# Mutations in a minibinder against a bacterial long-chain acyl-CoA synthetase

The target, a bacterial long-chain acyl-CoA synthetase or possibly one domain of it: MKLNHYIENAMIYGEGREFNIALVIPDFAALGKWAEKNNLPKDPAELIKRDETKKFLENEILNALKATYGSYEIPRKFIFIDQPFSLENGMLTQTMKLKRRVVFDKYKDQIEKLYAK

The starting binder, 63 residues long: SDKEAEEALKVYKKAAGYISPAAFLLVLLVAAAARKSGKKRRKPVFEVDPDGGAFYYLQEVPQ

Co-folded model of the target and the binder:
Amino acid sequence: MKLNHYIENAMIYGEGREFNIALVIPDFAALGKWAEKNNLPKDPAELIKRDETKKFLENEILNALKATYGSYEIPRKFIFIDQPFSLENGMLTQTMKLKRRVVFDKYKDQIEKLYAK
Amino acid sequence: SDKEAEEALKVYKKAAGYISPAAFLLVLLVAAAARKSGKKRRKPVFEVDPDGGAFYYLQEVPQ
């Protein structure tokens, strides 16, 4: 099984029969080294806005999925998040449990745009 | 382990119909990568909110 070391965490969201959206937090230590090698910004907020970065991360995810099952199914709806989930940004409780509704509400506009035509 | 695989399959059964196999696999791959890097173990969680939104994510396992 191939490991995708560029991904720190992910949360999947779905509504009924709609496609799933993956909210993905990159491993910014690893991605930062990749960005430096490719003459891209190291700042997470700037880096995730670049098309080069998005294409790179999507390809890494797709290659890992294909290598495991050789599947035809390709997830095509990603939201890349520029911050880890933490107590400081309100995404985790003090017991380190994810506040999924807080995360959803922060990215709601992007999620709605992906479900629109 | 076989026990972890059984638990993951139980969670997947609950999530079937909401979460695609590819999305389920993505989360499992993220969990496997974390274990190899020496981070705390995480297990999948599936939840559906009252408005019908379905969520599938990783939660740290207490040591």
């Amino acid at each position: 099984m191939k490991l995708n070391h560029y991904i720190e965490n992910a949360m999947i969201y779905g509504e009924g029969r709609e496609f799933n959206i993956a909210l993905v937090i990159p491993d910014f230590a690893a991605l930062g080294k990749w960005a430096e090698k490719n003459n891209l910004p190291k700042d997470p907020a700037e880096l995730i806005k670049r098309d080069e970065t998005k294409k790179f991360l999507e390809n890494e995810i797709l290659n890992a999925l294909k290598a495991t099952y050789g599947s035809y199914e390709i997830p095509r709806k990603f939201i890349f998040i520029d911050q880890p989930f933490s107590l400081e940004n309100g995404m985790l409780t003090q017991t380190m449990k994810l506040k999924r509704r807080v995360v959803f509400d922060k990215y709601k506009d992007q999620i709605e745009k992906l479900y629109a035509k | 382990s076989d026990k972890e695989a059984e638990e993951a399959l139980k969670v997947y059964k609950k999530a079937a119909g909401y979460i695609s196999p590819a999305a389920f696999l993505l989360v499992l791959l993220v969990a496997a990568a974390a274990r190899k890097s020496g981070k705390k173990r995480r297990k999948p969680v599936f939840e559906v909110d009252p408005d019908g939104g379905a969520f599938y994510y990783l939660q740290e396992v207490p040591q």

The site has two main parts. The binder's second helix lies against a largely hydrophobic surface that includes target Ile7, Ile12, Ile61, Leu65 and Tyr69. Its second strand pairs with the backbone of target Ile12 and Gly14, while acidic binder residues nearby meet target Arg100 and Arg101.

All structures and effects here come from computational prediction of the interface, and none is measured. Each mutant is made from and compared with the working design, the best binder up to that point.

## Leucine 25 to proline and glutamate 47 to phenylalanine

What happens when the helix and first strand change together?

The predicted loss is large, and the starting design stays. Binder Leu25 rests against target Leu65, Thr68 and Tyr69, and binder Glu47 forms a salt bridge with target Arg100. The mutant cannot be placed reliably. Proline may disrupt the helix, but the two mutations are not tested separately.

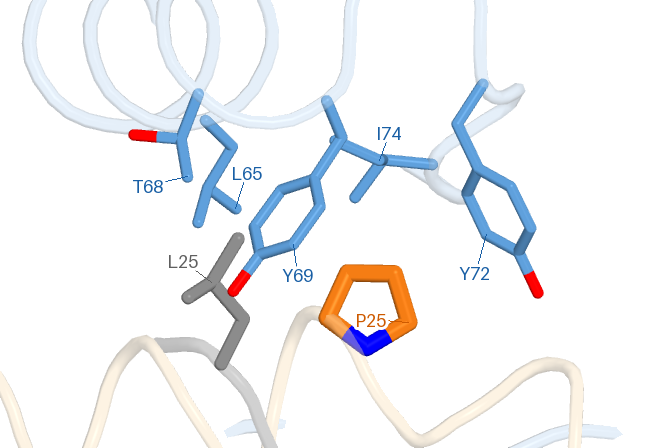
Leucine 25 to proline near target Leu65, Thr68 and Tyr69, with the old side chain gray, the new one orange and target residues blue. Only one of the repeated predictions is pictured each time, with dashes for its possible hydrogen bonds; the text follows the consensus of the predictions, so the two can differ.

## Arginine 42 to tyrosine

How does tyrosine compare with arginine in the first strand?

Predicted affinity is higher, and this mutant becomes the working design. Arginine hydrogen-bonds to target Asn9 and the backbone of Glu8, whereas tyrosine only grazes them. The benefit may arise elsewhere: binder Lys40 replaces Lys39 as the partner of target Glu8, binder Glu47 gains a salt bridge to target Lys97, and binder Gln59 hydrogen-bonds to the backbone of target Thr95.

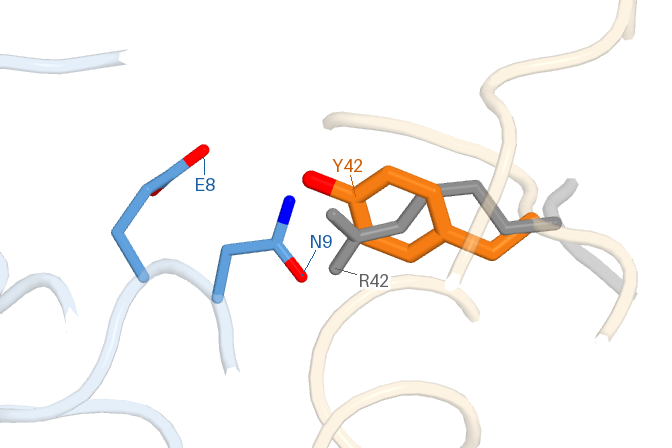
Arginine 42 to tyrosine beside target Glu8 and Asn9.

## Alanine 23 to methionine

What does a longer side chain do at this helix position?

Predicted affinity is about the same, so alanine stays. Methionine keeps alanine's contacts with target Ile12 and Asn20 and also reaches target Ala22. There seems to be room for it, but little reward for filling that room.

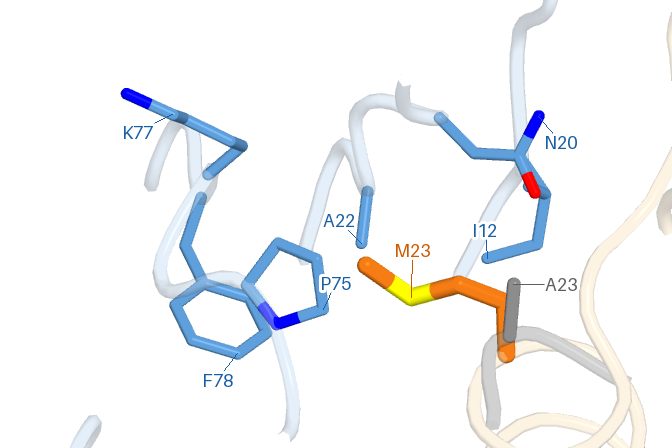
Alanine 23 to methionine with target Ile12, Asn20 and Ala22.

## Glutamine 59 to methionine

Does polarity matter at this point on the second strand?

The modelled interaction hardly changes, and glutamine is retained. Both side chains lie against target Met96 and Lys97. Methionine gives up the hydrogen bond to the backbone of target Thr95, which suggests that this bond is dispensable.

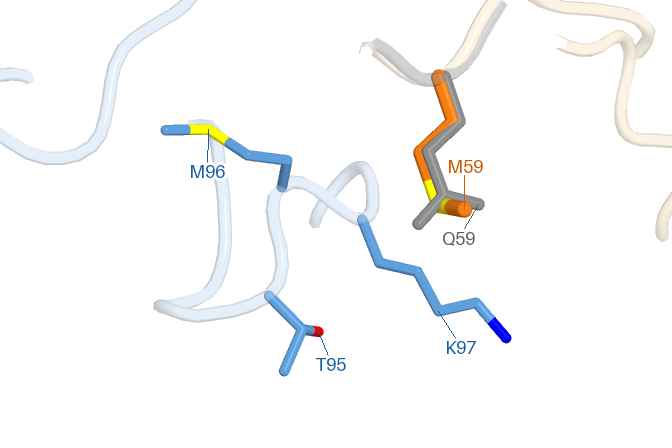
Glutamine 59 to methionine beside target Thr95, Met96 and Lys97.

## Glutamate 47 to leucine and tyrosine 57 to arginine

What follows when the strands lose an acid and gain a base?

The pair is expected to reduce affinity sharply and is dropped. In the working design, Glu47 pairs with target Lys97 and Arg100, and binder Tyr57 covers target Met11 and Leu98. No dependable model of the mutant complex emerges. A more positive binder surface may suit this basic region poorly, though neither mutation can be singled out.

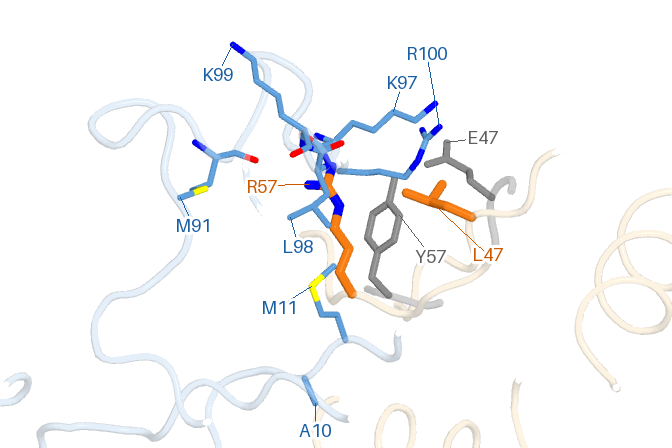
Glutamate 47 to leucine and tyrosine 57 to arginine, overlaid on the earlier design's pose, near target Met11, Lys97, Leu98 and Arg100.

## Lysine 36 to glutamate and valine 48 to lysine

How does a charge reversal in the helix combine with a new lysine in the first strand?

The modelled interaction gets stronger, and both mutations are carried forward. Neither old residue has a steady partner in the working design. Binder Glu36 now forms a salt bridge with target Lys2, while binder Lys48 makes no lasting contact. Binder Ala22 also meets target Tyr69, and binder Leu25 reaches target Met1. The gain cannot be assigned to one mutation or contact.

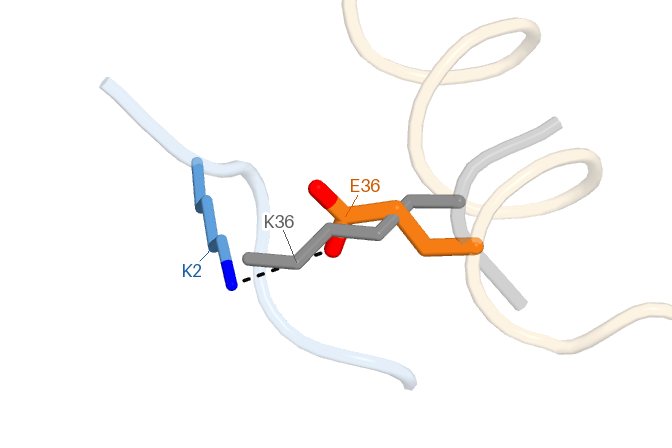
Lysine 36 to glutamate next to target Lys2.

## Valine 30 to leucine

What difference does one more carbon make in the helix?

Predicted affinity is much lower, so valine remains. Valine sits against target Ile7 and Asn9, and leucine touches these plus target Leu3. Binder Ala33 gains contact with target Asn4, while binder Leu25 loses target Met1. The larger side chain may shift the helix, although the contacts do not clearly explain so large a loss.

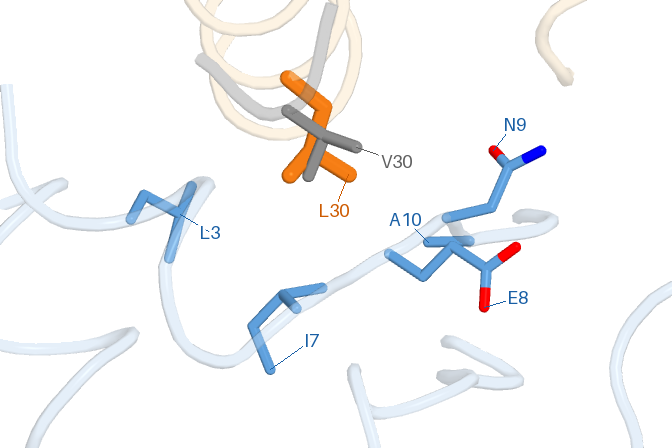
Valine 30 to leucine among target Leu3, Ile7 and Asn9.

## Leucine 25 to phenylalanine and phenylalanine 55 to tryptophan

How do bulkier aromatic residues fare in both parts of the site?

Together they leave predicted affinity level and are not adopted. Binder Phe25 keeps target Leu65 and Tyr69 but loses Met1 and Thr68. Binder Trp55 trades target Met11 for Leu23, Leu98 and Val103. Both mutations may be neutral, or their effects may cancel.

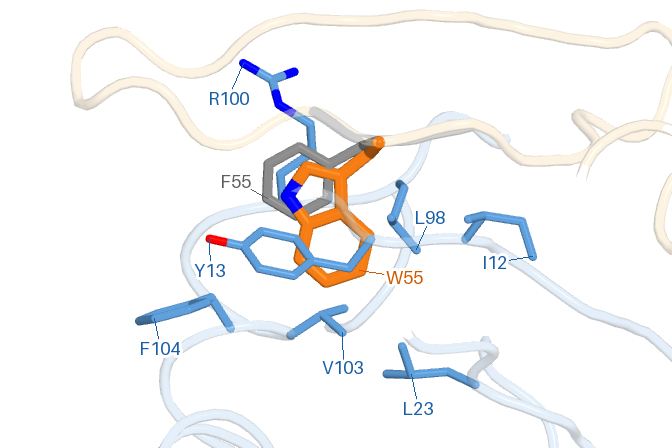
Phenylalanine 55 to tryptophan among target Tyr13, Leu23, Leu98, Arg100, Val103 and Phe104.

## Glycine 53 to serine

What comes of adding a hydroxyl early in the second strand?

There is no appreciable predicted change, and glycine stays. Glycine only brushes target Tyr13, whereas serine lies against it and forms a hydrogen bond. Elsewhere, one salt bridge forms between binder Asp49 and target Arg101, and another breaks between binder Glu36 and target Lys2.

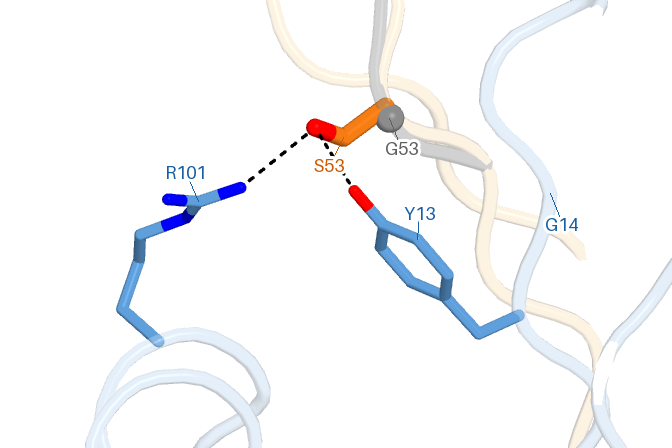
Glycine 53 to serine near target Tyr13, Gly14 and Arg101.

## Phenylalanine 55 to glutamate

How does an acid compare with a ring beside target Arg100?

The modelled interaction gets far weaker, and phenylalanine is kept. The ring nestles among target Met11, Tyr13, Arg100 and Phe104. Glutamate gains a salt bridge with that arginine but loses target Phe104. The ion pair probably cannot repay the cost of removing the ring and putting a charge among hydrophobic groups.

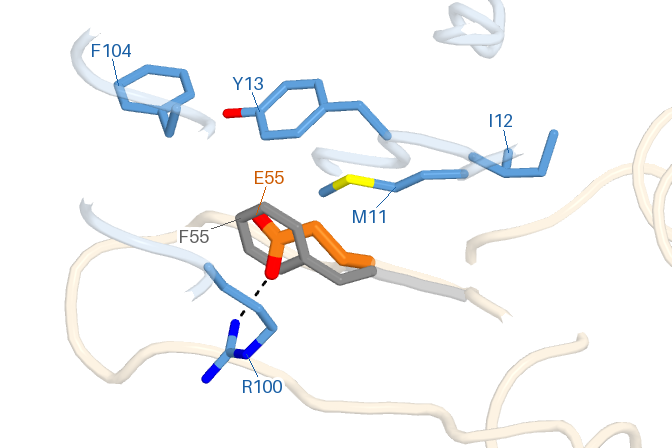
Phenylalanine 55 to glutamate with target Met11, Tyr13, Arg100 and Phe104.

## Tyrosine 56 to leucine

What does an aliphatic side chain do where the strands pair?

It is expected to enhance affinity, and it joins the working design. Both residues touch target Ile12 and share a backbone hydrogen bond with it. Elsewhere, binder Tyr42 gains a hydrogen bond to target Glu8. Leucine may fit the isoleucine more comfortably, but the unchanged local contacts leave the reason open.

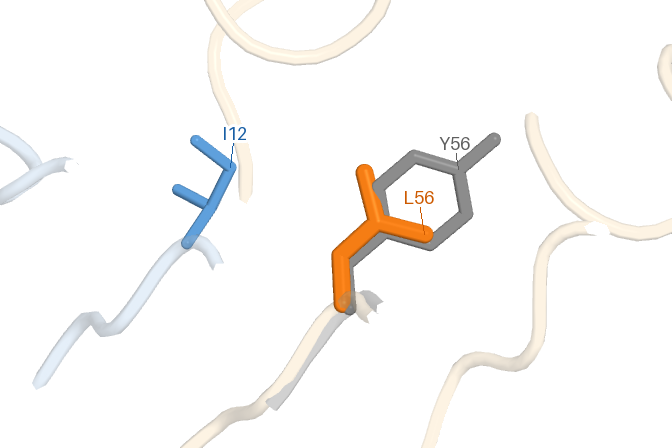
Tyrosine 56 to leucine against target Ile12.

## Leucine 29 to glutamine

How does the helix respond to a polar residue here?

Predicted affinity holds steady, and leucine stays. Its hydrophobic contacts with target Met1 and Leu3 give way to a hydrogen bond from glutamine to the backbone of target Ala64. Binder Glu36 and Tyr42 lose their links to target Lys2 and Glu8, so neither link appears essential.

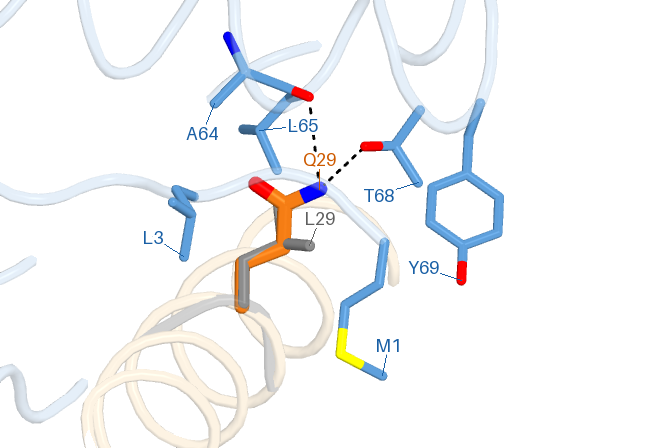
Leucine 29 to glutamine near target Met1, Leu3 and Ala64.

## Glutamate 36 to arginine

What if a positive charge faces target Lys2?

The modelled interaction is about as strong as before, and glutamate is retained. Arginine replaces the salt bridge with a close approach of like charges, yet it also lies along the lysine and hydrogen-bonds to the backbone of target Leu3. These contacts, and new ones between binder Tyr18 and target Arg17, may compensate.

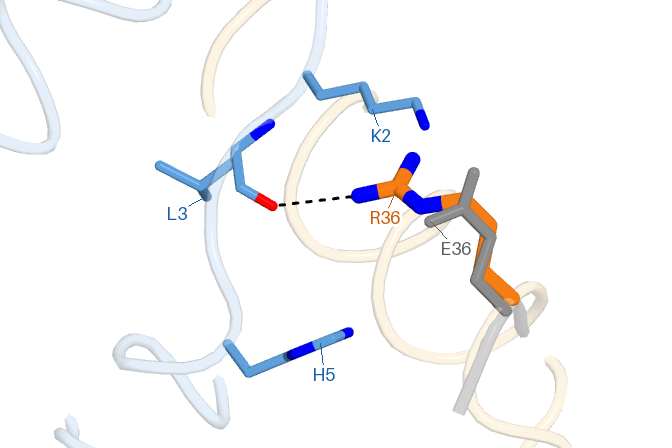
Glutamate 36 to arginine beside target Lys2 and Leu3.

## Leucine 25 to lysine

How does lysine behave on this hydrophobic stretch of the helix?

It brings neither a clear predicted gain nor a loss, so leucine remains. Lysine still touches target Met1, Leu65 and Tyr69, though no longer Thr68. Its long hydrocarbon stem plausibly stands in for leucine while its charged tip stays in water.

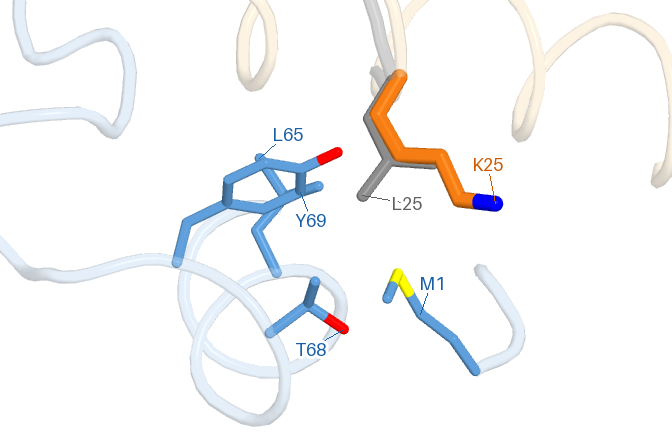
Leucine 25 to lysine with target Met1, Leu65, Thr68 and Tyr69.

## Serine 20 to histidine and leucine 26 to phenylalanine

What is the effect of placing rings in the loop and helix?

Predicted affinity barely moves, and neither mutation is kept. Histidine preserves serine's backbone hydrogen bond to target Asn20, but its side chain bonds to the backbone of target Glu18 instead. Binder Leu26 contacts target Ile61, and phenylalanine adds target Leu3, Ile7, Ala10, Val24 and Leu65. Wider contact does not guarantee a better design.

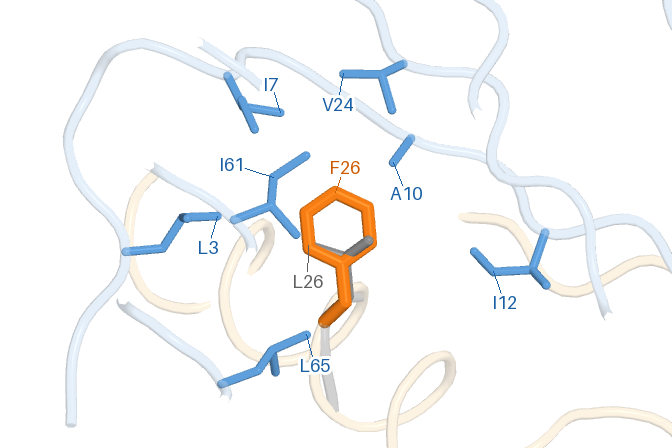
Leucine 26 to phenylalanine among target Leu3, Ile7, Ala10, Val24, Ile61 and Leu65.

## Serine 37 to alanine

Does the hydroxyl late in the helix matter?

Removing it leaves predicted affinity essentially unchanged, and serine stays. Serine only skims target His5, and alanine has no steady partner, so this position seems to contribute little.

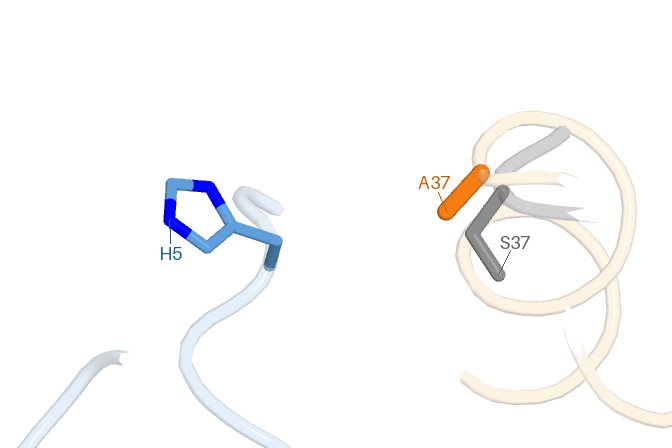
Serine 37 to alanine near target His5.

## Glutamate 47 to phenylalanine and alanine 54 to isoleucine

What happens when both strands become more hydrophobic?

The modelled strength is similar, and the working design stands. Binder Phe47 leans on target Arg100 without glutamate's salt bridges. Binder Ile54 keeps the backbone bond to target Gly14 and adds packing there, while binder Gly52 gains a backbone bond to target Gly16. Either the salt bridges matter little or the new contacts offset their loss.

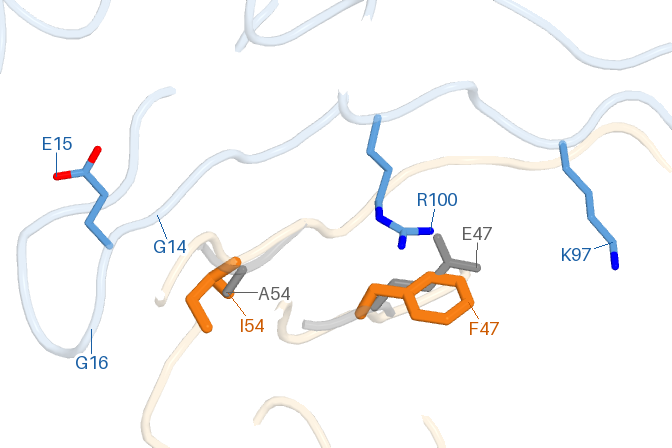
Glutamate 47 to phenylalanine and alanine 54 to isoleucine with target Gly14, Gly16, Lys97 and Arg100.

## Glycine 52 to aspartate

How does an acid fare at the start of the second strand?

No real change in affinity is predicted, so glycine is kept. Glycine makes only glancing contact with target Gly14 and Glu15, and aspartate just brushes the latter, finding no firm partner for its charge.

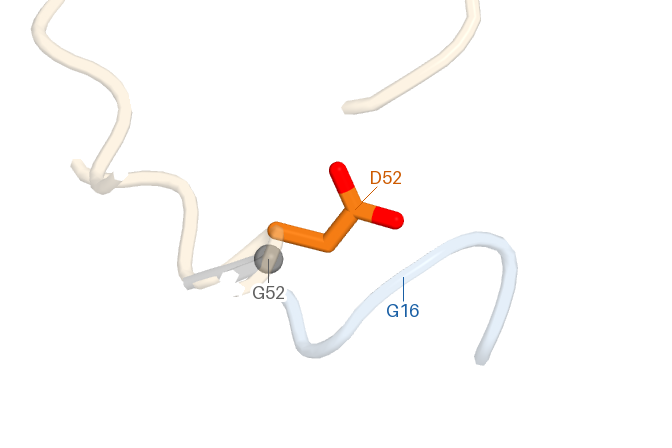
Glycine 52 to aspartate near target Gly16.

## Leucine 58 to tryptophan

What does a large ring do farther along that strand?

It causes a large predicted loss, and leucine stays. Both residues scarcely reach target Asn9 and Ala10, so direct contacts do not explain the result. Binder Leu25, Tyr42 and Tyr57 lose interactions with target Met1, Glu8 and Lys97, respectively, suggesting that the bulk may disturb the binder's shape or seating.

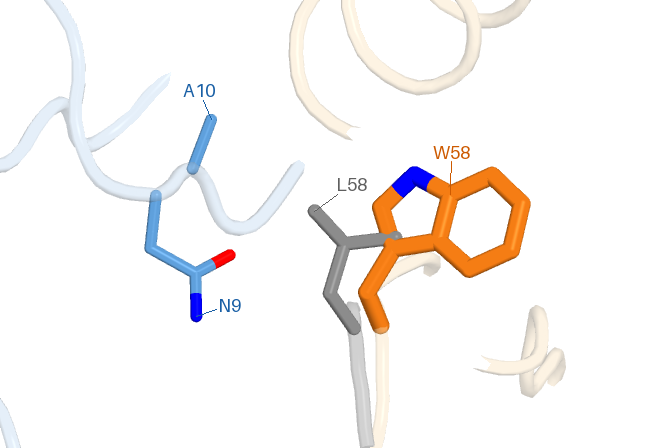
Leucine 58 to tryptophan beside target Asn9 and Ala10.

## The final design

The best design overall: SDKEAEEALKVYKKAAGYISPAAFLLVLLVAAAARESGKKRYKPVFEKDPDGGAFLYLQEVPQ

It carries arginine 42 to tyrosine, lysine 36 to glutamate, valine 48 to lysine and tyrosine 56 to leucine. Its predicted affinity is much higher than that of the starting design, and its interface is modelled with confidence.

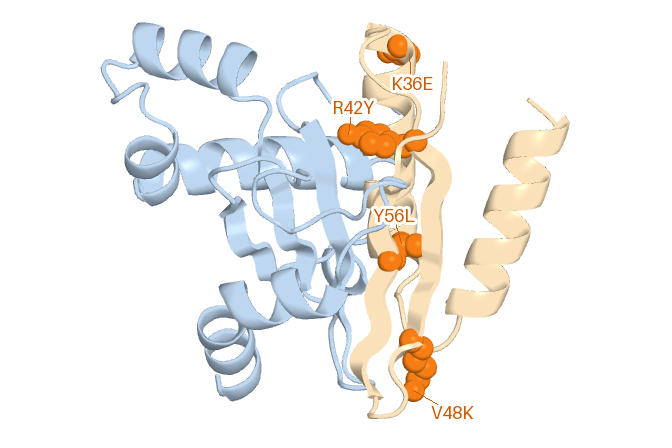
The final complex, with the target pale blue, the binder pale orange and side chains that differ from the start as orange spheres.

## What does this target want from a binder?

The predictions favor a strand whose backbone pairs with target Gly14 and Ile12 through binder positions 54 and 56, with leucine preferred to tyrosine at 56. Between them, position 55 is best given an aromatic ring to sit against target Tyr13, Arg100 and Phe104. The best design also keeps its Tyr57 against target Met11 and Leu98.

On the helix, they favor a mostly hydrophobic face at binder positions 23, 25, 26, 27, 29 and 30. Position 30 prefers valine to leucine, whereas 23 accepts methionine, 25 lysine and 29 glutamine. Around this core, tyrosine is preferred to arginine at binder position 42, and binder Glu36 and Lys48 help as a pair, although arginine serves about equally at 36. Acids at binder positions 47, 49 and 51 complement target Lys97, Arg100 and Arg101, but individual salt bridges appear replaceable.

The predictions argue against glutamate at binder position 55 and added bulk at 30 or 58. Proline at 25 and arginine at 57 are also suspect, though each is seen only alongside a mutation at 47.